# Fitting a nanobody to an Lrp/AsnC regulator

A loop lysine offers its positive charge beside a largely helical patch of our target, an Lrp/AsnC family transcriptional regulator from Euryarchaeota. What should a nanobody place against this surface? All structures and binding outcomes here are computed, and none is measured.

Target sequence: MIAFILCVVQPGTEEDVIEKISNMKNVIEVHELYGEYDMIVKVNVKELGELDILTSSIRRVPGVQMSSTMIKK

Starting nanobody: DVQLVESGGGLVQAGGSLRLSCAASGFTFSDYNMYWGRQAPGKGREWVSGIDASGGTTAYASSVKGRFTISRDNAKNTLYLQMNNLKPEDTALYYCARESGSGYNDDDDYWGQGTQVTVSS

Backbone model:
Amino acid sequence: MIAFILCVVQPGTEEDVIEKISNMKNVIEVHELYGEYDMIVKVNVKELGELDILTSSIRRVPGVQMSSTMIKK
Amino acid sequence: DVQLVESGGGLVQAGGSLRLSCAASGFTFSDYNMYWGRQAPGKGREWVSGIDASGGTTAYASSVKGRFTISRDNAKNTLYLQMNNLKPEDTALYYCARESGSGYNDDDDYWGQGTQVTVSS
């Protein structure tokens, strides 16, 4: 199951946030964005519950201010 | 060396309860997300329940939500699974696992030997 997690990140922390999230289990890709969100994280999980845990881990990374999750249809 | 030792399995009648424990050693337990998985005979591994490092976030597979409760005691380096209203389809080898930061599949995680849960009708 593929999902996308959009993050708002504190200015100046982007490089550290990318490094930390990129090393997390089930994270496929991390990309910086222009616009309302600063990053998009592509993930692959087997269960929706795994996505909840991964989202919690992302939100705990210093510099991550908000996240919004979208599941690929 | 990382060690995860599950206990608390057994034979129980449908509708019954069991509490599983997982004793962790060889790593800083409070730094890691943990989860319970299970494997029934002749079937693949199934993620059952997860908990983040602090214990503040828990999650469950749809098949067990409302019946199972995951918890952790970071002072005792122990992960728990309270299983209520057990059904025959819950019969499996239950294992605890440390969620690693590597790979895209569960085989990259470290897990224990498992504890057998058998639910009779």

Numbering runs sequentially along each chain, without an antibody scheme. The lysine is target Lys25, initially met by binder Glu99 and Asp109 in CDR3, the third binding loop. Binder Asn33, Trp47, Asp52, Thr57 and Ala59 cover the target from Glu47 to Arg60, while binder Tyr104 rests on target Val27 and Ile28.

Each round mutates the binder, working from the best design so far, called the reference.

## Round 1: Thr58Leu

Problem: What does Thr58Leu do in CDR2?

Solution: It comes out ahead in the prediction and becomes the reference. Threonine grazes target Ile53, whereas leucine has no lasting target contact. Elsewhere, binder Tyr35 gains a hydrogen bond to target Lys25, and binder Ala61 settles against target Glu47, suggesting an indirect benefit.

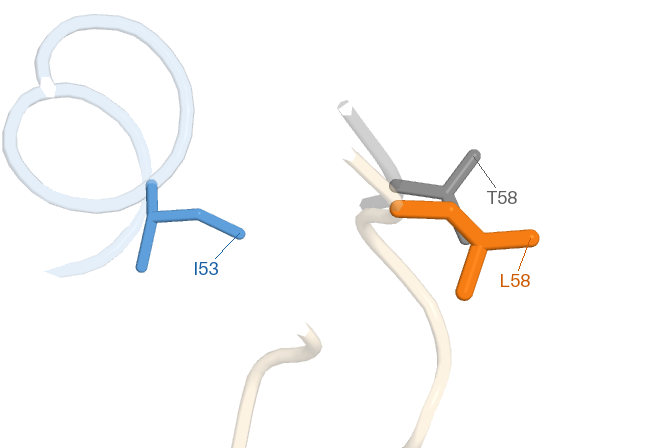
Thr58Leu near target Ile53, with the old side chain gray, the new one orange and target residues blue. Each close-up shows one of several predicted models, with close polar atoms joined by dashes; the text goes by what most predictions agree on, which may be fewer bonds.

## Round 2: Ser100Ala

Problem: Does removing a CDR3 hydroxyl with Ser100Ala matter?

Solution: The prediction is about level, so serine stays. Serine brushes target Lys25, and alanine also skims Asn23 and Met24. Binder Thr57 gains contact with target Asp52, without evident benefit. The hydroxyl seems dispensable.

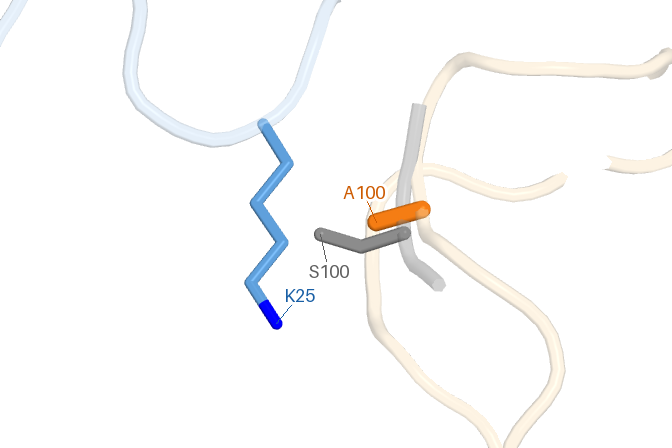
Ser100Ala near target Lys25.

## Round 3: Asn105Asp

Problem: What if Asn105Asp adds negative charge to CDR3?

Solution: The result is roughly a tie, and the reference stands. Neither residue engages the target steadily, which may explain the indifference.

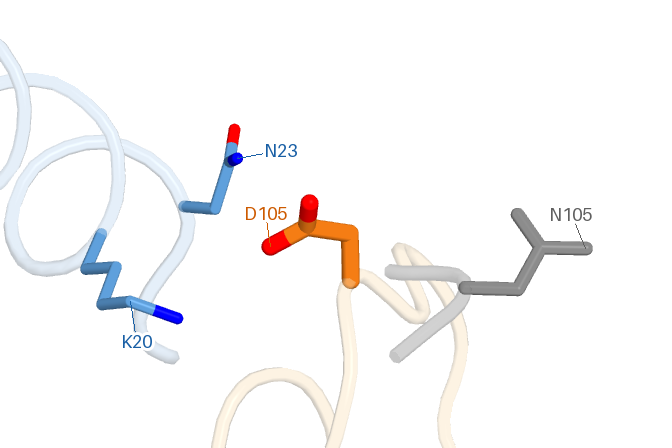
Asn105Asp with target Lys20 and Asn23.

## Round 4: Thr57Asn/Asp109Tyr

Problem: How does Thr57Asn/Asp109Tyr, spanning CDR2 and CDR3, fare?

Solution: It falls far behind in the prediction and is dropped. In the reference, Thr57 lies against target Ile53 and hydrogen-bonds to Ser56, while Asp109 forms a salt bridge with target Lys25. The variant cannot be placed reliably. Asparagine changes the hydrogen-bonding geometry and tyrosine removes the charge, so either could be responsible.

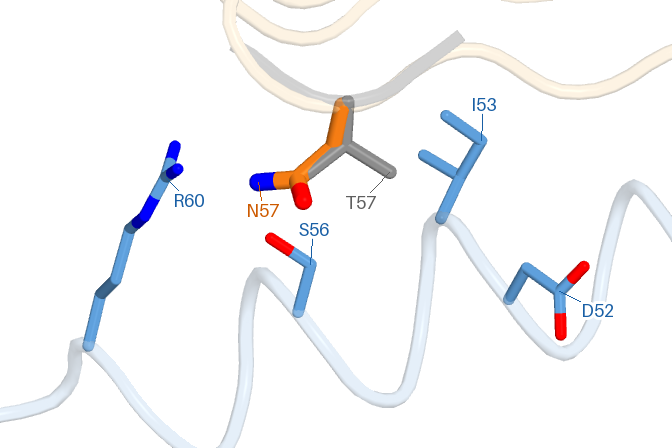
Thr57Asn, laid onto the earlier design's pose, with target Asp52, Ile53, Ser56 and Arg60.

## Round 5: Asn33Ser

Problem: What follows when Asn33Ser shortens a polar CDR1 side chain?

Solution: The design comes out far behind, so asparagine stays. Asn33 hydrogen-bonds to target Ser57, and with serine no dependable binding arrangement emerges. Serine may be too short to span that gap.

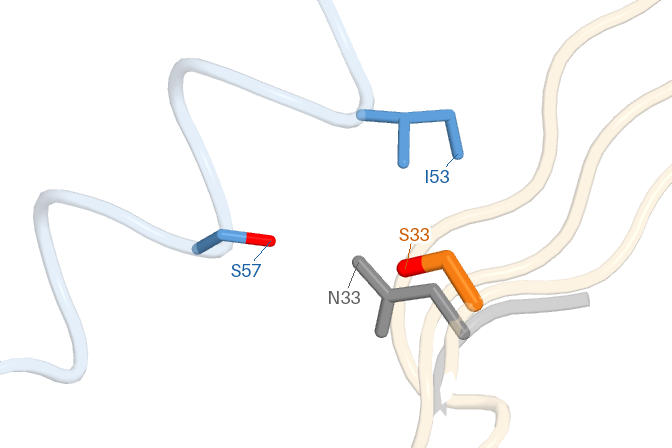
Asn33Ser with target Ile53 and Ser57.

## Round 6: Gly101Ser/Asp106Lys

Problem: Where does the CDR3 pair Gly101Ser/Asp106Lys land?

Solution: It lands far behind the reference and is set aside. Gly101 skims target Asn23, Met24 and Lys25, while Asp106 has no stable target partner. The variant's placement is uncertain. Serine might crowd the target loop, but this round cannot separate that from the charge reversal.

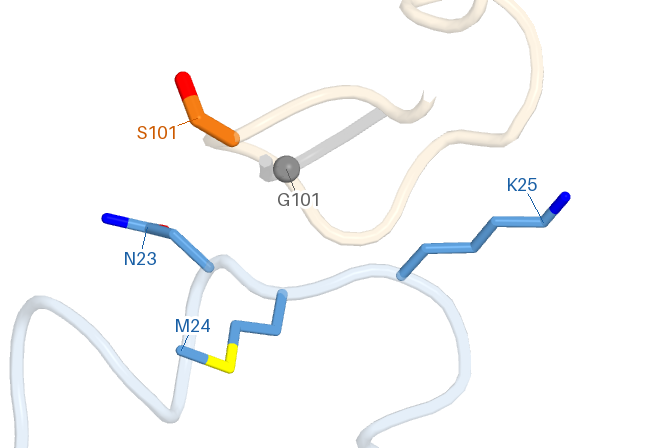
Gly101Ser with target Asn23, Met24 and Lys25.

## Round 7: Asp52Arg/Ser100Phe

Problem: What do the larger side chains of Asp52Arg/Ser100Phe bring to CDR2 and CDR3?

Solution: The prediction puts them far behind, and neither is kept. Binder Asp52 forms a salt bridge with target Arg60, and Ser100 lightly meets target Lys25. The variant has no trustworthy pose. Repulsion between arginines is plausible, as is crowding by phenylalanine.

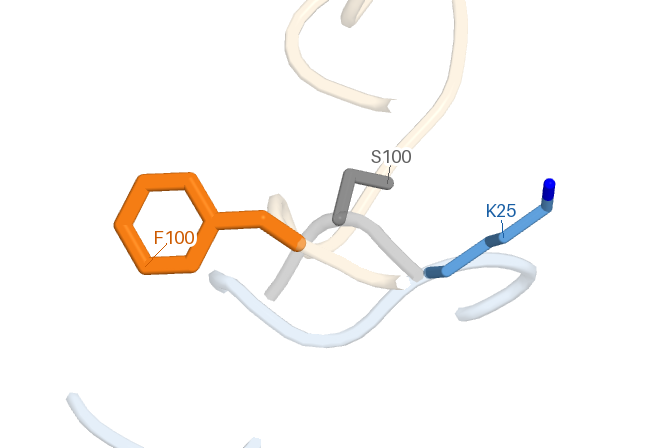
Ser100Phe, laid onto the earlier design's pose, near target Lys25.

## Round 8: Asp109Gly

Problem: What happens with Asp109Gly in CDR3?

Solution: It comes out far behind, so aspartate stays. Glycine has no side chain to lie against target Lys25 or pair with its charge, and the modelled complex becomes uncertain. This single mutation suggests that the salt bridge matters, although extra loop flexibility could contribute.

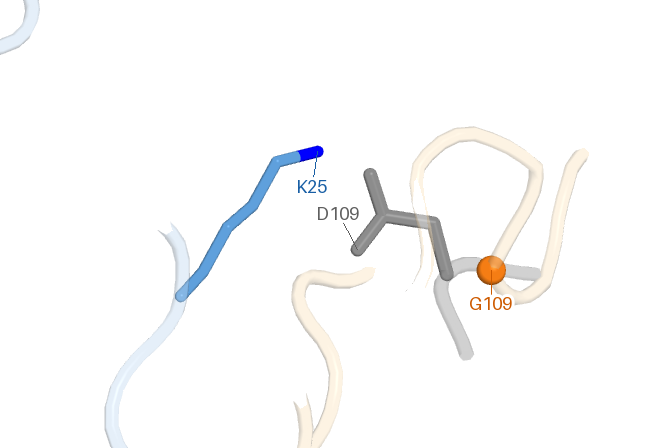
Asp109Gly, laid onto the earlier design's pose, near target Lys25.

## Round 9: Gly101Arg

Problem: How does CDR3 respond to Gly101Arg?

Solution: The variant trails far behind in the prediction and is discarded. Glycine sits lightly against target Asn23, Met24 and Lys25, whereas arginine yields no convincing placement. Its bulk, or its positive charge near that lysine, may be unwelcome.

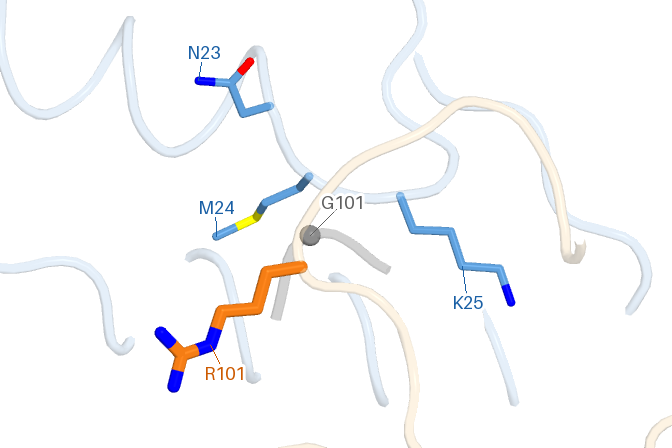
Gly101Arg with target Asn23, Met24 and Lys25.

## Round 10: Ala59Ser/Asp106Thr

Problem: What if Ala59Ser/Asp106Thr adds hydroxyls to CDR2 and CDR3?

Solution: The pair finishes far behind, leaving the reference unchanged. Ala59 nestles against target Gly49 and Ile53, while Asp106 lacks a steady contact. The variant's pose is unresolved. A hydroxyl may suit that snug, nonpolar spot poorly, though neither mutation is tested alone.

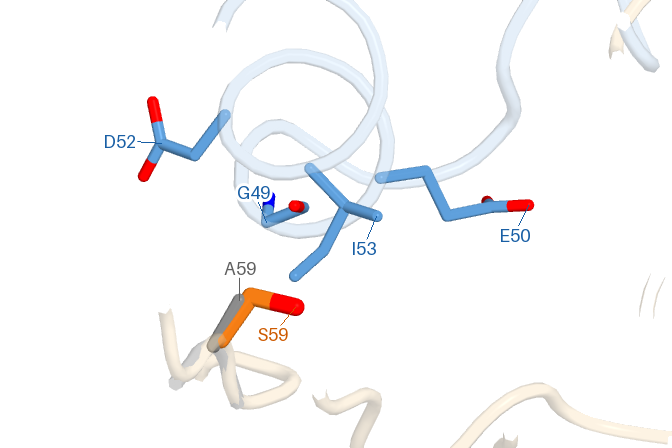
Ala59Ser, laid onto the earlier design's pose, with target Gly49, Glu50, Asp52 and Ile53.

## Round 11: Gly101Leu

Problem: What about an uncharged CDR3 side chain, with Gly101Leu?

Solution: It comes out behind, and glycine stays. Leucine still grazes target Asn23 and Met24 but no longer Lys25. Binder Asp52 loses its salt bridge to target Arg60, and binder Ala61 leaves target Glu47. Bulk here seems to shift the wider interface.

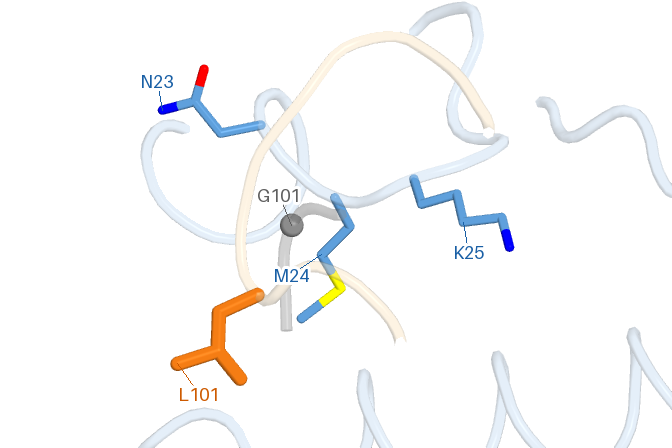
Gly101Leu with target Asn23, Met24 and Lys25.

## Round 12: Ile51Ala/Asp106Lys

Problem: How does Ile51Ala/Asp106Lys fare, trimming CDR2 and reversing a CDR3 charge?

Solution: It comes out far ahead in the prediction and becomes the reference. Position 51 only brushes target Ile53, before and after. Lys106 rests against target Asn23, where aspartate makes no lasting contact. That may help, but the same lysine appears in the unsuccessful round 6 pair, and alanine could reshape CDR2. Neither earns sole credit.

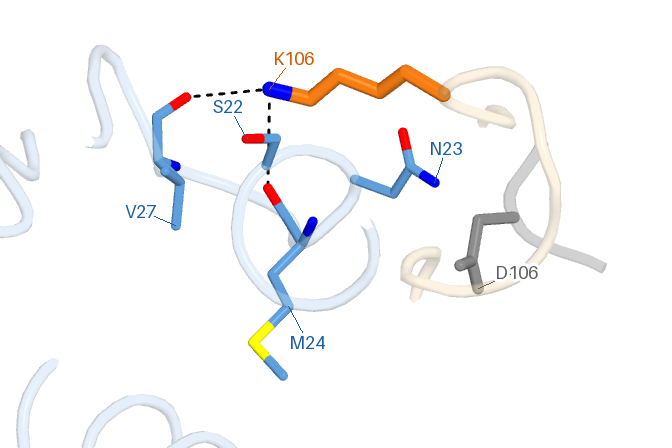
Asp106Lys, with the old binder laid onto the new pose, near target Ser22, Asn23, Met24 and Val27.

## Round 13: Ala51Leu/Ser100Phe

Problem: What does the hydrophobic pair Ala51Leu/Ser100Phe do in CDR2 and CDR3?

Solution: It drops far behind and is not kept. Ala51 and Ser100 make only glancing contact with target Ile53 and Lys25, respectively, and the variant cannot be positioned with confidence. Both pairs containing Phe100 fare badly, casting suspicion on its bulk without isolating it.

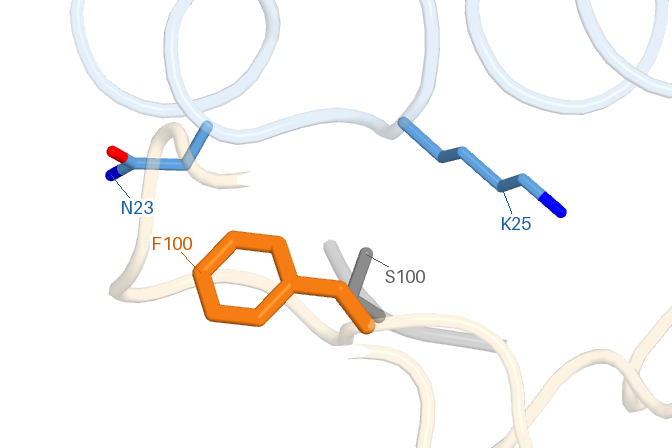
Ser100Phe with target Asn23 and Lys25.

## Round 14: Ser54Gln/Asn105Gln

Problem: What comes of lengthening polar side chains in CDR2 and CDR3 with Ser54Gln/Asn105Gln?

Solution: The pair moves ahead in the prediction and joins the reference. Gln54 lies against target Arg60, which serine only grazes, while position 105 still just brushes target Asn23. Binder Asp52 loses its salt bridge to that arginine. The longer reach of Gln54 may compensate, though the gain belongs to the pair.

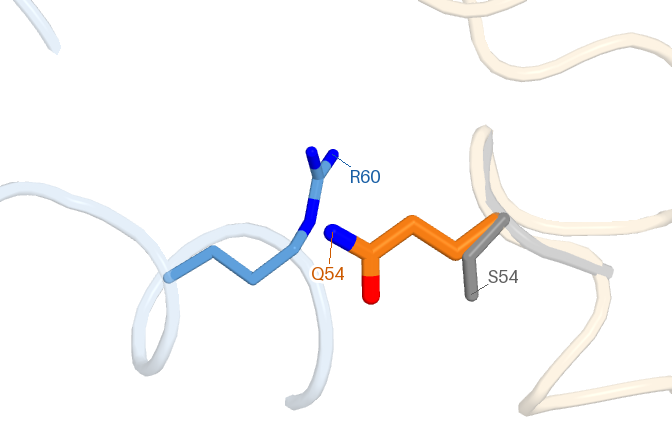
Ser54Gln near target Arg60.

## Round 15: Tyr104Leu

Problem: What if Tyr104Leu trades a CDR3 ring for a branched chain?

Solution: The prediction places it far behind, so tyrosine stays. In the current reference, Tyr104 presses against target Lys20, Met24 and Val61 and makes a backbone hydrogen bond with Asn23. Leucine holds none of these contacts, suggesting that hydrophobicity without the ring's reach is insufficient.

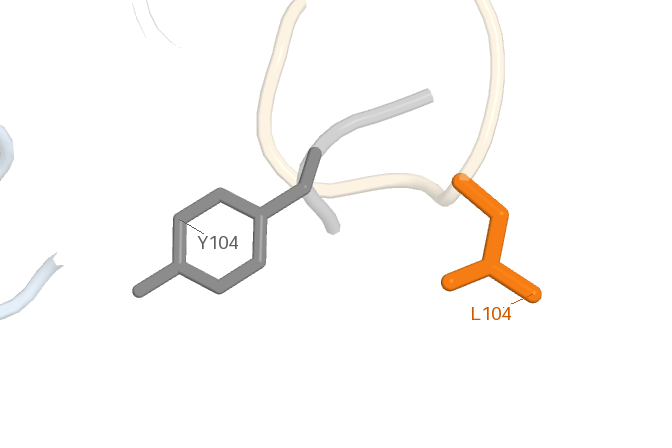
Tyr104Leu, with the old binder laid onto the new pose and no target residue close enough to draw.

## Round 16: Ser100Asp/Tyr104Phe

Problem: How does Ser100Asp/Tyr104Phe fare, adding charge to CDR3 while keeping a ring?

Solution: It comes out far behind, and the reference holds. Ser100 skims target Asn23, Met24 and Lys25, beside the patch that Tyr104 occupies. The variant gives no reliable complex. The new carboxylate or the missing tyrosine hydroxyl could be responsible, and the contacts cannot tell us which.

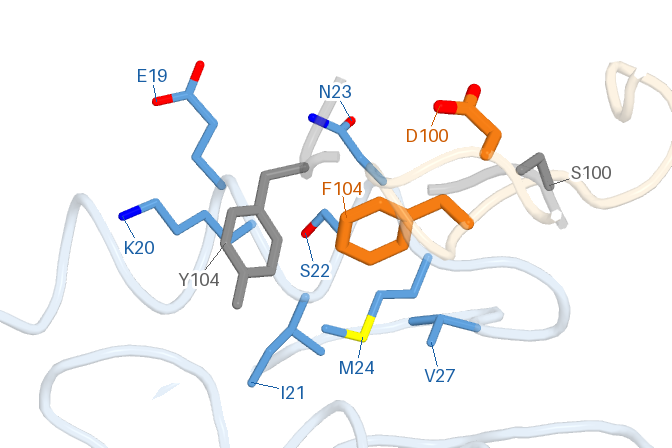
Tyr104Phe and Ser100Asp, laid onto the earlier design's pose, with target residues including Lys20, Asn23 and Met24.

## What does this target want?

The best design comes from round 14 and carries Ile51Ala/Ser54Gln/Thr58Leu/Asn105Gln/Asp106Lys. It comes out far ahead of the start in the prediction, with a confidently modelled interface.

Final nanobody: DVQLVESGGGLVQAGGSLRLSCAASGFTFSDYNMYWGRQAPGKGREWVSGADAQGGTLAYASSVKGRFTISRDNAKNTLYLQMNNLKPEDTALYYCARESGSGYQKDDDYWGQGTQVTVSS

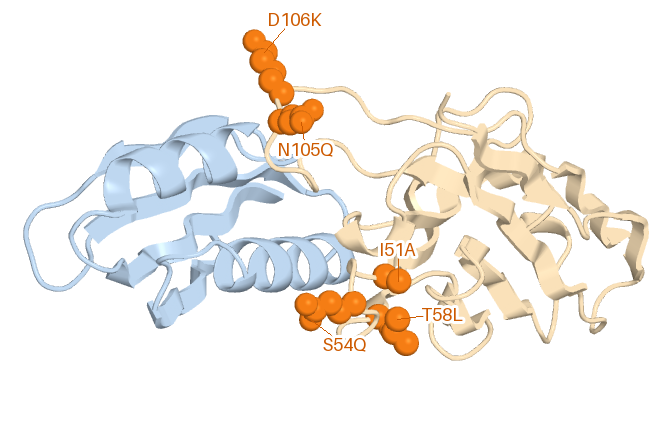
The final complex, with the target pale blue, the binder pale orange and side chains that differ from the start as orange spheres.

Along the target's helix, the predictions favor close packing combined with well-placed polar groups. Binder Trp47 and the small Ala59 cover the area around target Gly49, while binder Ala61 and Ser62 meet target Glu47. Binder Asn33 hydrogen-bonds to target Ser57, binder Asp52 and Thr57 do so to target Ser56, and binder Gln54 reaches target Arg60.

Around target Lys25, they favor the binder's acidic Asp109 and Glu99, plus a hydrogen bond from Tyr35. Binder position 104 prefers tyrosine against target Lys20, Met24 and Val61, with glycine at binder position 101 and probably a small, neutral residue at 100.

The predictions argue against shortening binder Asn33, stripping away the Asp109 side chain, replacing Tyr104 with leucine or adding bulk at Gly101, where light contact does not seem to mean spare room.